Editing a minibinder against a Streptomyces metal-binding protein

The target is a Streptomyces metal-binding protein, or possibly one domain of it: MSGCSDGGGGTSTAPPASPSTPAAGGPRIIIKDFKFVPASLLGVRPGAKVTVVNMDSVPHTVTATGSGSFDTGNIEPGKTATFVAPSKAGSYPYDCDIHEYMEGTLTVG

The starting binder is a helical minibinder of 94 residues: DDAEIEREAERRARAMLDREDFDGAFELYSEVNRRHPQLGAFRKLFKLAVKHVIDNAPEEKKAKIGLLADEAAKAGSYEEAFRLFVAAYQRLIQ

Structure prediction before any mutation:
């Protein structure tokens, strides 16, 4: 009965390729299968705290590649990190600094 | 002008990758690298190929393909990384 590991593989019921606004707990990026979900996170309020959940078995980052300055650093497997969204409305590309082929976009405003 | 060269190379490479012509894509980017060494052609090829393959793979294989790319990226150059990735990927799907 007891003794189950608490290393939650939180299976989100979120639909595949979900572009929807994050839940009431704030904007969220899921890293799964070497991809950012959603690939384009829309509707983020300036300065909002964005939560990143790494569901992969290797480390990943969320690192700005354009005019943004955010960088979570390494998010170890199964761990969660946060960063602060830019204060200016706009579109902000990012990638994983380790795996440059993983790309996403954060849209503020 | 560099943006036009990159855009055209990427368009042609995507068509080759759609039909799994990895040798064609490599040959194309080798020529781009020779003519325009400042563009980081093999880095772009590796990035494009990995993203393309993962995006089009069955959901259940995406994580494994990502791990193959992660291992290939440890190579000493992007040219070698591309070759290692393609070899590992082709072995996976056979």
């Amino acid at each position: 009965m007891s003794g189950c590991s608490d290393g939650g593989g939180g299976t989100s019921t979120a639909p595949p390729a979900s572009p929807s606004t994050p839940a009431a707990g704030g904007p969220r990026i899921i890293i799964k299968d070497f991809k950012f979900v959603p690939a384009s996170l829309l509707g983020v309020r300036p300065g909002a705290k964005v939560t990143v959940v790494n569901m992969d078995s290797v480390p990943h980052t969320v690192t700005a590649t354009g005019s943004g300055s955010f960088d979570t650093g390494n998010i170890e497997p199964g761990k969660t990190a946060t960063f602060v969204a830019p204060s200016k409305a706009g579109s902000y590309p990012y990638d994983c600094d380790i795996h440059e082929y993983m790309e996403g976009t954060l849209t503020v405003g | 002008d560099d943006a036009e060269i990159e855009r055209e190379a990427e368009r042609r490479a995507r068509a080759m990758l759609d039909r799994e012509d990895f040798d064609g894509a490599f040959e194309l980017y080798s020529e781009v690298n020779r003519r325009h060494p400042q563009l980081g052609a093999f880095r772009k090829l590796f990035k494009l190929a990995v993203k393309h393959v993962i995006d089009n793979a069955p959901e259940e294989k995406k994580a494994k393909i990502g791990l193959l790319a992660d291992e290939a990226a440890k190579a000493g150059s992007y040219e070698e990384a591309f070759r290692l990735f393609v070899a590992a990927y082709q072995r996976l799907i056979q």

The site combines the target's loop residues D33, F34, S57, V58, H99, E100 and Y101 with its strand residues K35 and E103, placing aromatic rings among charged side chains. From helix 3 of the binder, V50 lies against target Y101, I54 against K35 and Y101, and K47 against E100 and Y101. Binder R43, K47 and D55 form salt bridges with target E100, E103 and K35, respectively. From helix 4, K62 rests on target D33, L67 covers F34, and D70 hydrogen-bonds to H99, while binder E59 sits near the like charge of D33.

All structures and outcomes here are computed predictions, and none has been checked by experiment. Each mutant is made from, and compared with, the best design so far, called the reference.

The mutant R43N/A63I/G66T is predicted to be very harmful. In the reference, binder R43 pairs with target E100, while A63 and G66 on helix 4 just reach F34 and its neighbours. The mutant cannot be placed reliably on the target. Losing the charge or crowding the interface with branched side chains could each be responsible, and the starting design remains the reference.

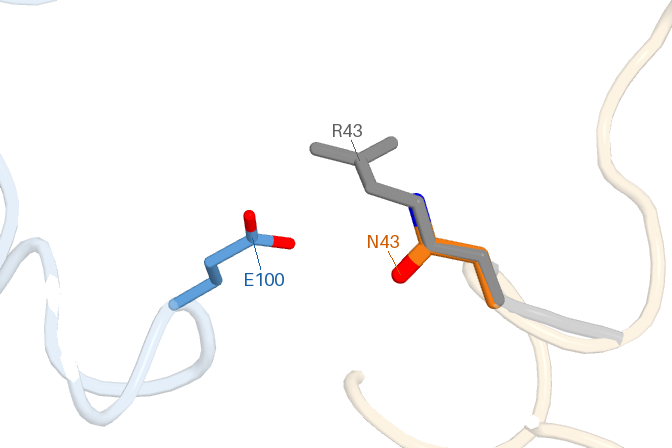
R43N beside target E100, overlaid on the reference pose, with the old side chain in gray, the new one in orange and the target in blue. These views use one predicted model apiece and draw its polar contacts as dashes; a bond that most other predictions lack is treated as absent in the text.

D55E/G66L/D70L is also predicted to do great harm, and no dependable binding arrangement emerges. The edits lengthen the acid paired with target K35, put a leucine where glycine lay close to F34 and Y101, and remove the group that hydrogen-bonds to H99. Their effects cannot be separated, and none is kept.

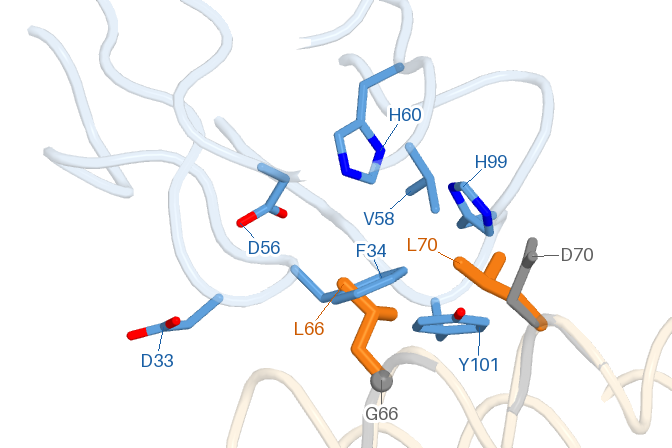
D70L and G66L overlaid on the reference pose, with target D33, F34, D56, V58, H60, H99 and Y101.

A63G is predicted to be helpful. Like the alanine before it, this helix 4 glycine only grazes target D33 and F34. The gains appear nearby, where binder K62 now also lies against target K35 and binder D70 against F34. Removing a methyl group may let the helix settle closer, outweighing glycine's usual cost to helix stability. This mutant becomes the reference.

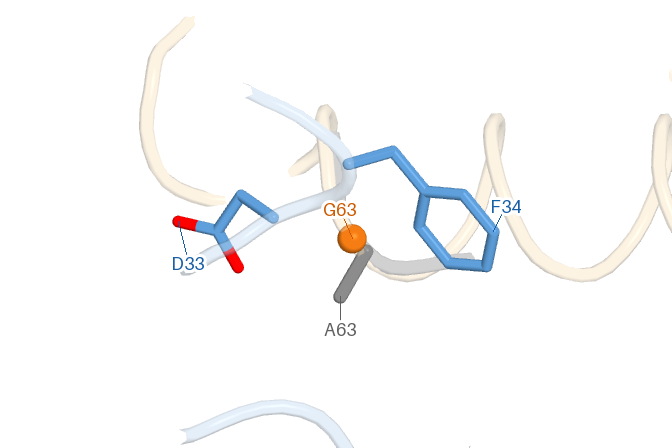
A63G with target D33 and F34.

For D70T, the prediction is severe harm. The aspartate on helix 4 rests against target F34 and hydrogen-bonds to H99, whereas the threonine mutant has no trustworthy placement. Threonine is uncharged and branches close to the backbone, so it probably cannot present a comparable partner to the histidine. D70 stays.

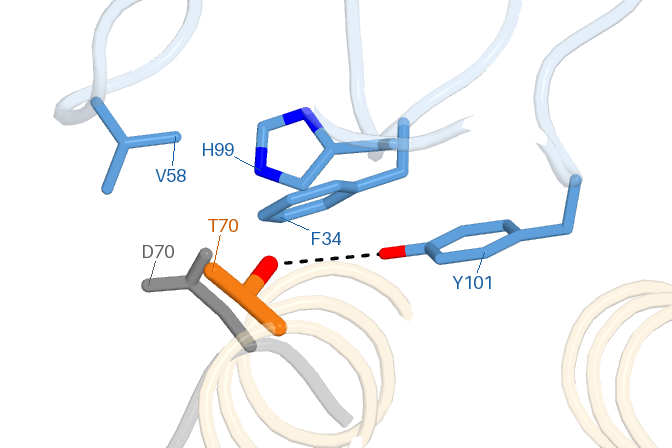
D70T with target F34, V58, H99 and Y101.

V50D is predicted to be strongly harmful. Valine gives helix 3 a nonpolar contact with the ring of target Y101, and with aspartate the complex is no longer modelled convincingly. A likely reason is that a carboxylate pressed against a ring must shed water while gaining little in return. The edit is dropped.

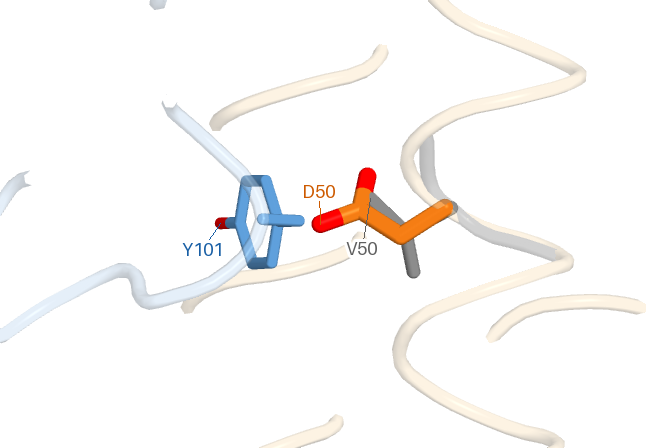
V50D overlaid on the reference pose, with target Y101.

R43W comes out as highly harmful in the prediction. Arginine reaches from helix 3 to the negative charge of target E100, a salt bridge that tryptophan cannot make. The large, rigid ring may also fit poorly, although the mutant's position is too uncertain to show this. The reference keeps R43.

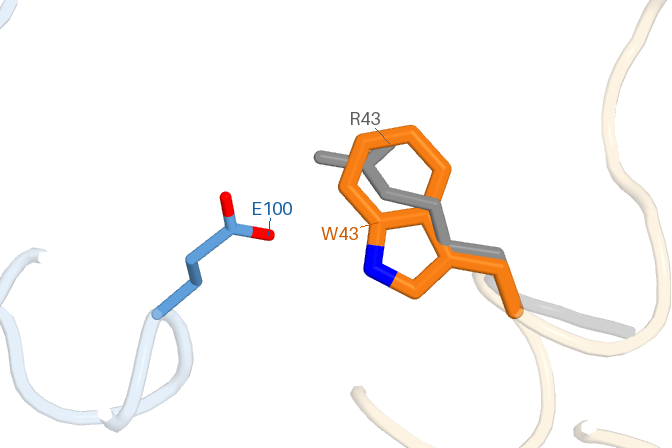
R43W overlaid on the reference pose, with target E100.

K62A is predicted to be very helpful. Lysine on helix 4 lies against both target D33 and K35, and alanine keeps only the contact with D33. A lost contact can be a gain: the edit plausibly removes repulsion from the positive K35 and spares a long, flexible side chain from being confined. Alanine also suits a helix well. The new reference carries K62A and A63G.

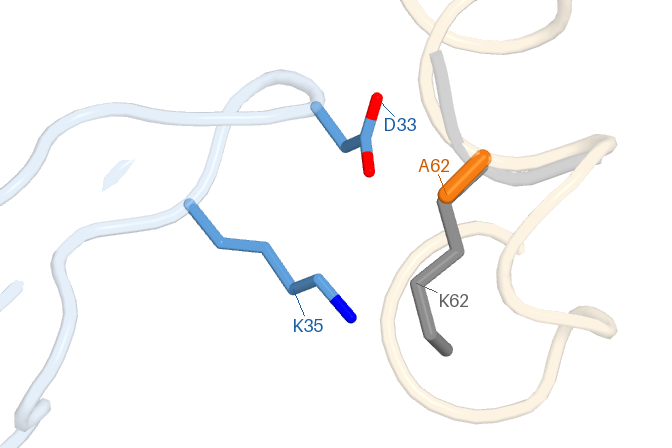
K62A with target D33 and K35.

G63K is predicted to be harmful. Where the binder's glycine only skims target D33 and F34, lysine presses against D33. Opposite charges might seem a good match, but no salt bridge appears. Since glycine also outperforms alanine here, the simplest inference is that this position needs room more than it needs a side chain. G63 is retained.

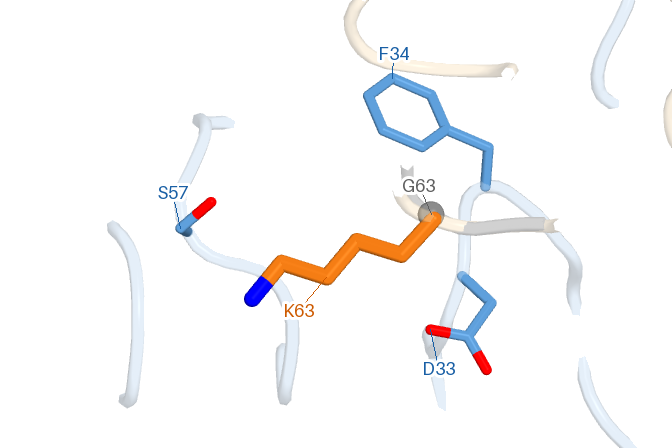
G63K with target D33, F34 and S57.

With I54P/G63N/G66V, the predicted harm is large, and the binder finds no clear seat on the target. Proline replaces the isoleucine lying on target K35 and Y101 and may distort helix 3. The other edits add bulk at two glycines near target F34. Any of these could matter, and the reference is unchanged.

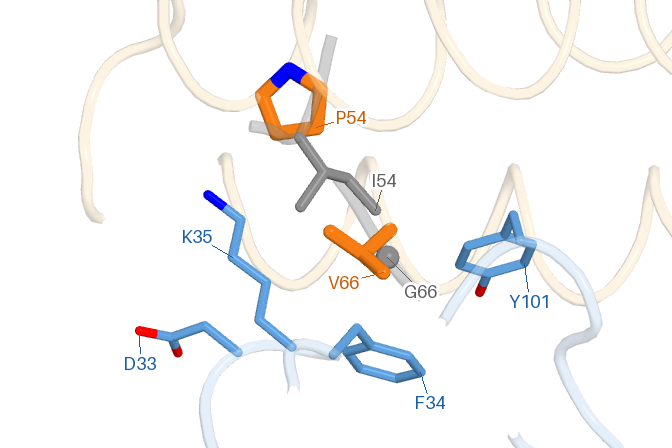
I54P and G66V with target D33, F34, K35 and Y101.

D55L/A62L/D70K is likewise predicted to be very harmful. In the current reference, binder A62 sits against target D33, while D55 only brushes K35 and D70 only brushes H99 and Y101. The mutant yields no reliable complex to compare. Reversing the charge at 70 is a suspect given D70T, but so are the added bulk at 62 and the lost acid at 55. All are discarded.

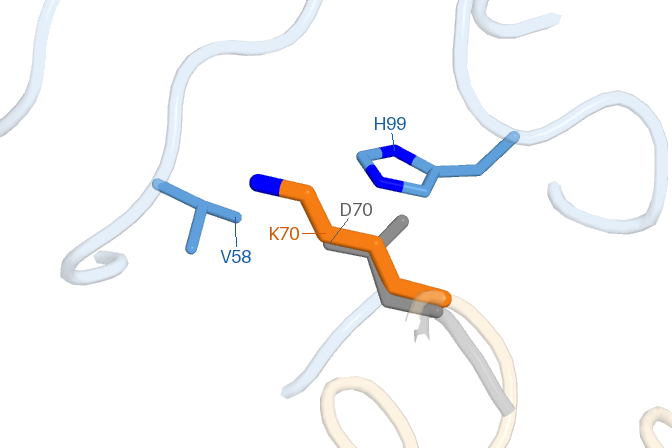
D70K overlaid on the reference pose, with target V58 and H99.

The prediction marks R43L as harmful. The salt bridge to target E100 disappears, and leucine makes no lasting contact in its place. Together with R43W, this suggests that a hydrophobic side chain is a poor substitute for a positive one opposite this glutamate. Arginine again stays.

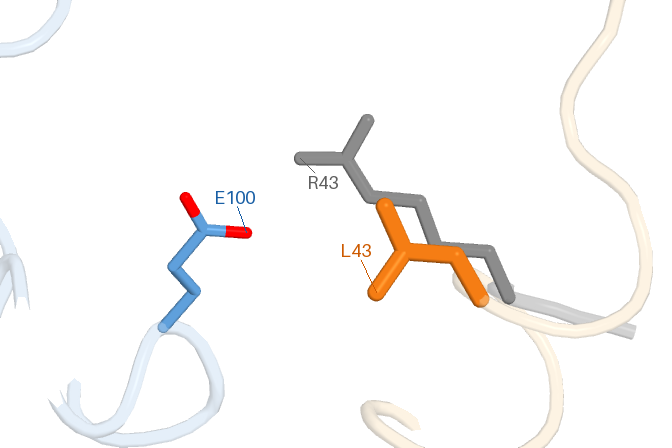
R43L with target E100.

K47G is predicted to be harmless, leaving the design about level with the reference. Lysine on helix 3 lies against target Y101 and forms a salt bridge with E103. Glycine hardly reaches Y101, and binder I54 loses its contact with that ring too. The contacts do not explain why these losses cost so little. With no gain, the edit is not carried forward.

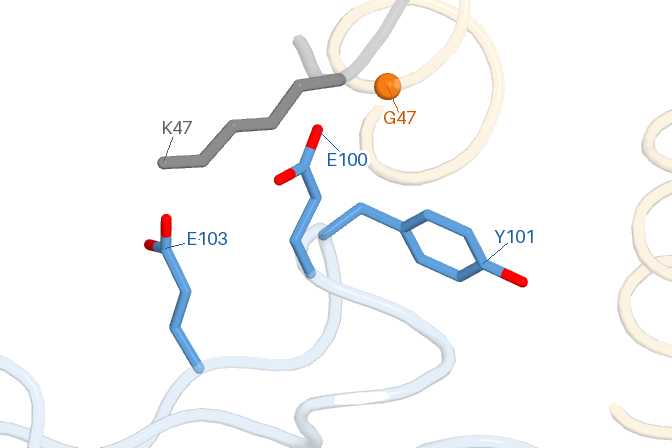
K47G with target E100, Y101 and E103.

V50I is a helpful edit in the prediction. Both side chains sit against target Y101, and isoleucine's extra carbon may cover the ring more fully. This agrees with V50D in pointing to a need for nonpolar surface here. V50I joins the reference.

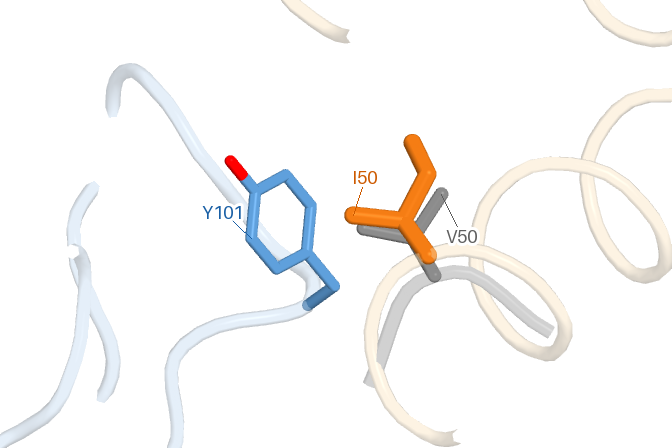
V50I with target Y101.

I54V is predicted to be severely harmful. Isoleucine on helix 3 spans target K35 and Y101, whereas valine meets F34 and K35 and loses Y101. The shorter side chain may fill the space between these residues less well. The lost Y101 contact alone is an incomplete explanation, because K47G loses it too at little cost. I54 is kept.

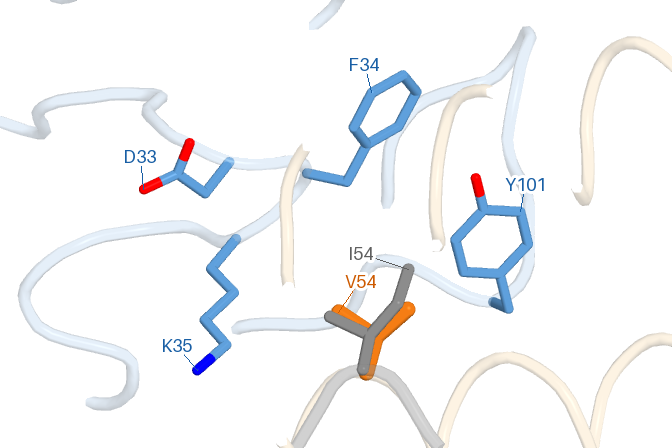
I54V with target D33, F34, K35 and Y101.

D1S/V53L/Y78A is predicted to be helpful. These binder positions lie in the N-terminal loop, helix 3 and helix 5, respectively, and none touches the target consistently before or after. Contacts therefore offer no explanation. An effect on the binder's own fold is possible, but no single edit can take the credit. All three enter the reference.

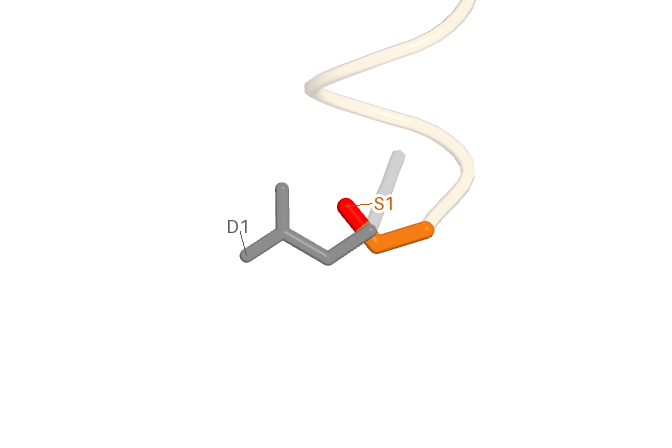
D1S, with no target residue near enough to be drawn.

For I54Q, the predicted effect is very harmful. Isoleucine now nestles against target F34, K35 and Y101, and glutamine trades these contacts for a hydrogen bond to the backbone of D33. Binder D70 gains contact with target F34, while binder A62 comes away from D33. The polar bond apparently cannot replace a well-fitted hydrophobic side chain, and isoleucine remains.

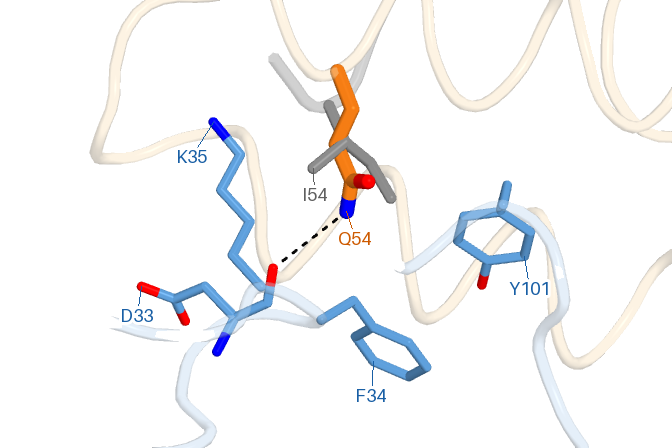
I54Q with target D33, F34, K35 and Y101.

A62H is predicted to be highly harmful. Histidine rests on target D33 as alanine does, and binder D55 even regains its salt bridge with target K35, so the contacts alone do not account for the result. Because alanine does much better than both lysine and histidine, small size is probably what matters at this position. The edit is not kept.

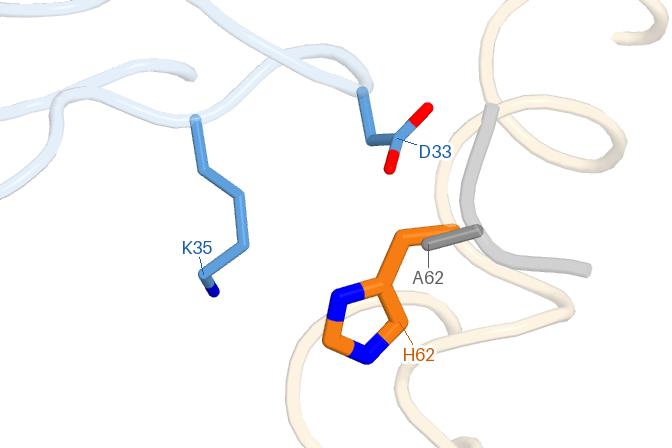
A62H with target D33 and K35.

The best design carries D1S/V50I/V53L/K62A/A63G/Y78A, and its confidently modelled interface is predicted to be far better than the starting one. Its sequence is: SDAEIEREAERRARAMLDREDFDGAFELYSEVNRRHPQLGAFRKLFKLAIKHLIDNAPEEKAGKIGLLADEAAKAGSAEEAFRLFVAAYQRLIQ

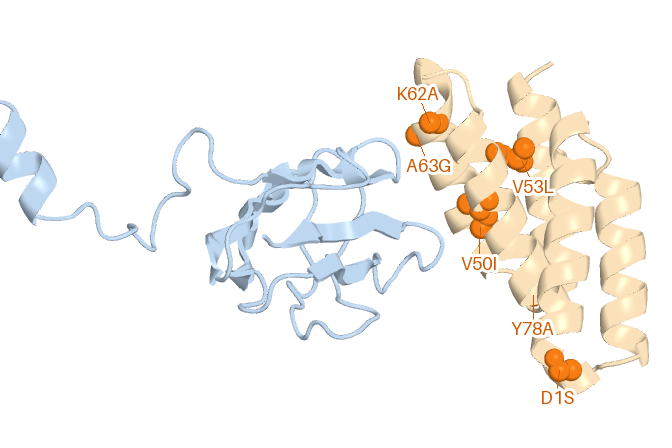
The whole final complex, with the target in pale blue, the binder in pale orange and the side chains that differ from the start as orange spheres.

Against this target, the predictions favor a hydrophobic patch fitted to F34 and Y101. Binder I50 covers target Y101, I54 spans F34, K35 and Y101, and L67, which is never edited, lies on F34. Isoleucine is preferred at both 50 and 54, over the shorter valine and over the polar replacements tried. Beside target D33, they favor small binder residues, alanine at 62 and glycine at 63. Glycine at 66 may belong with these, although it is only ever changed alongside other edits.

Around that patch, the predictions favor aspartate at binder position 70, hydrogen-bonded to target H99. They also prefer arginine to a hydrophobic residue at 43, even though its salt bridge with target E100 is not among the final contacts. Binder K47 lies on target E100 and Y101 but appears dispensable where tested. The changes to avoid are adding bulk at 62 or 63, making 50 or 54 smaller or polar, and giving up D70 or R43.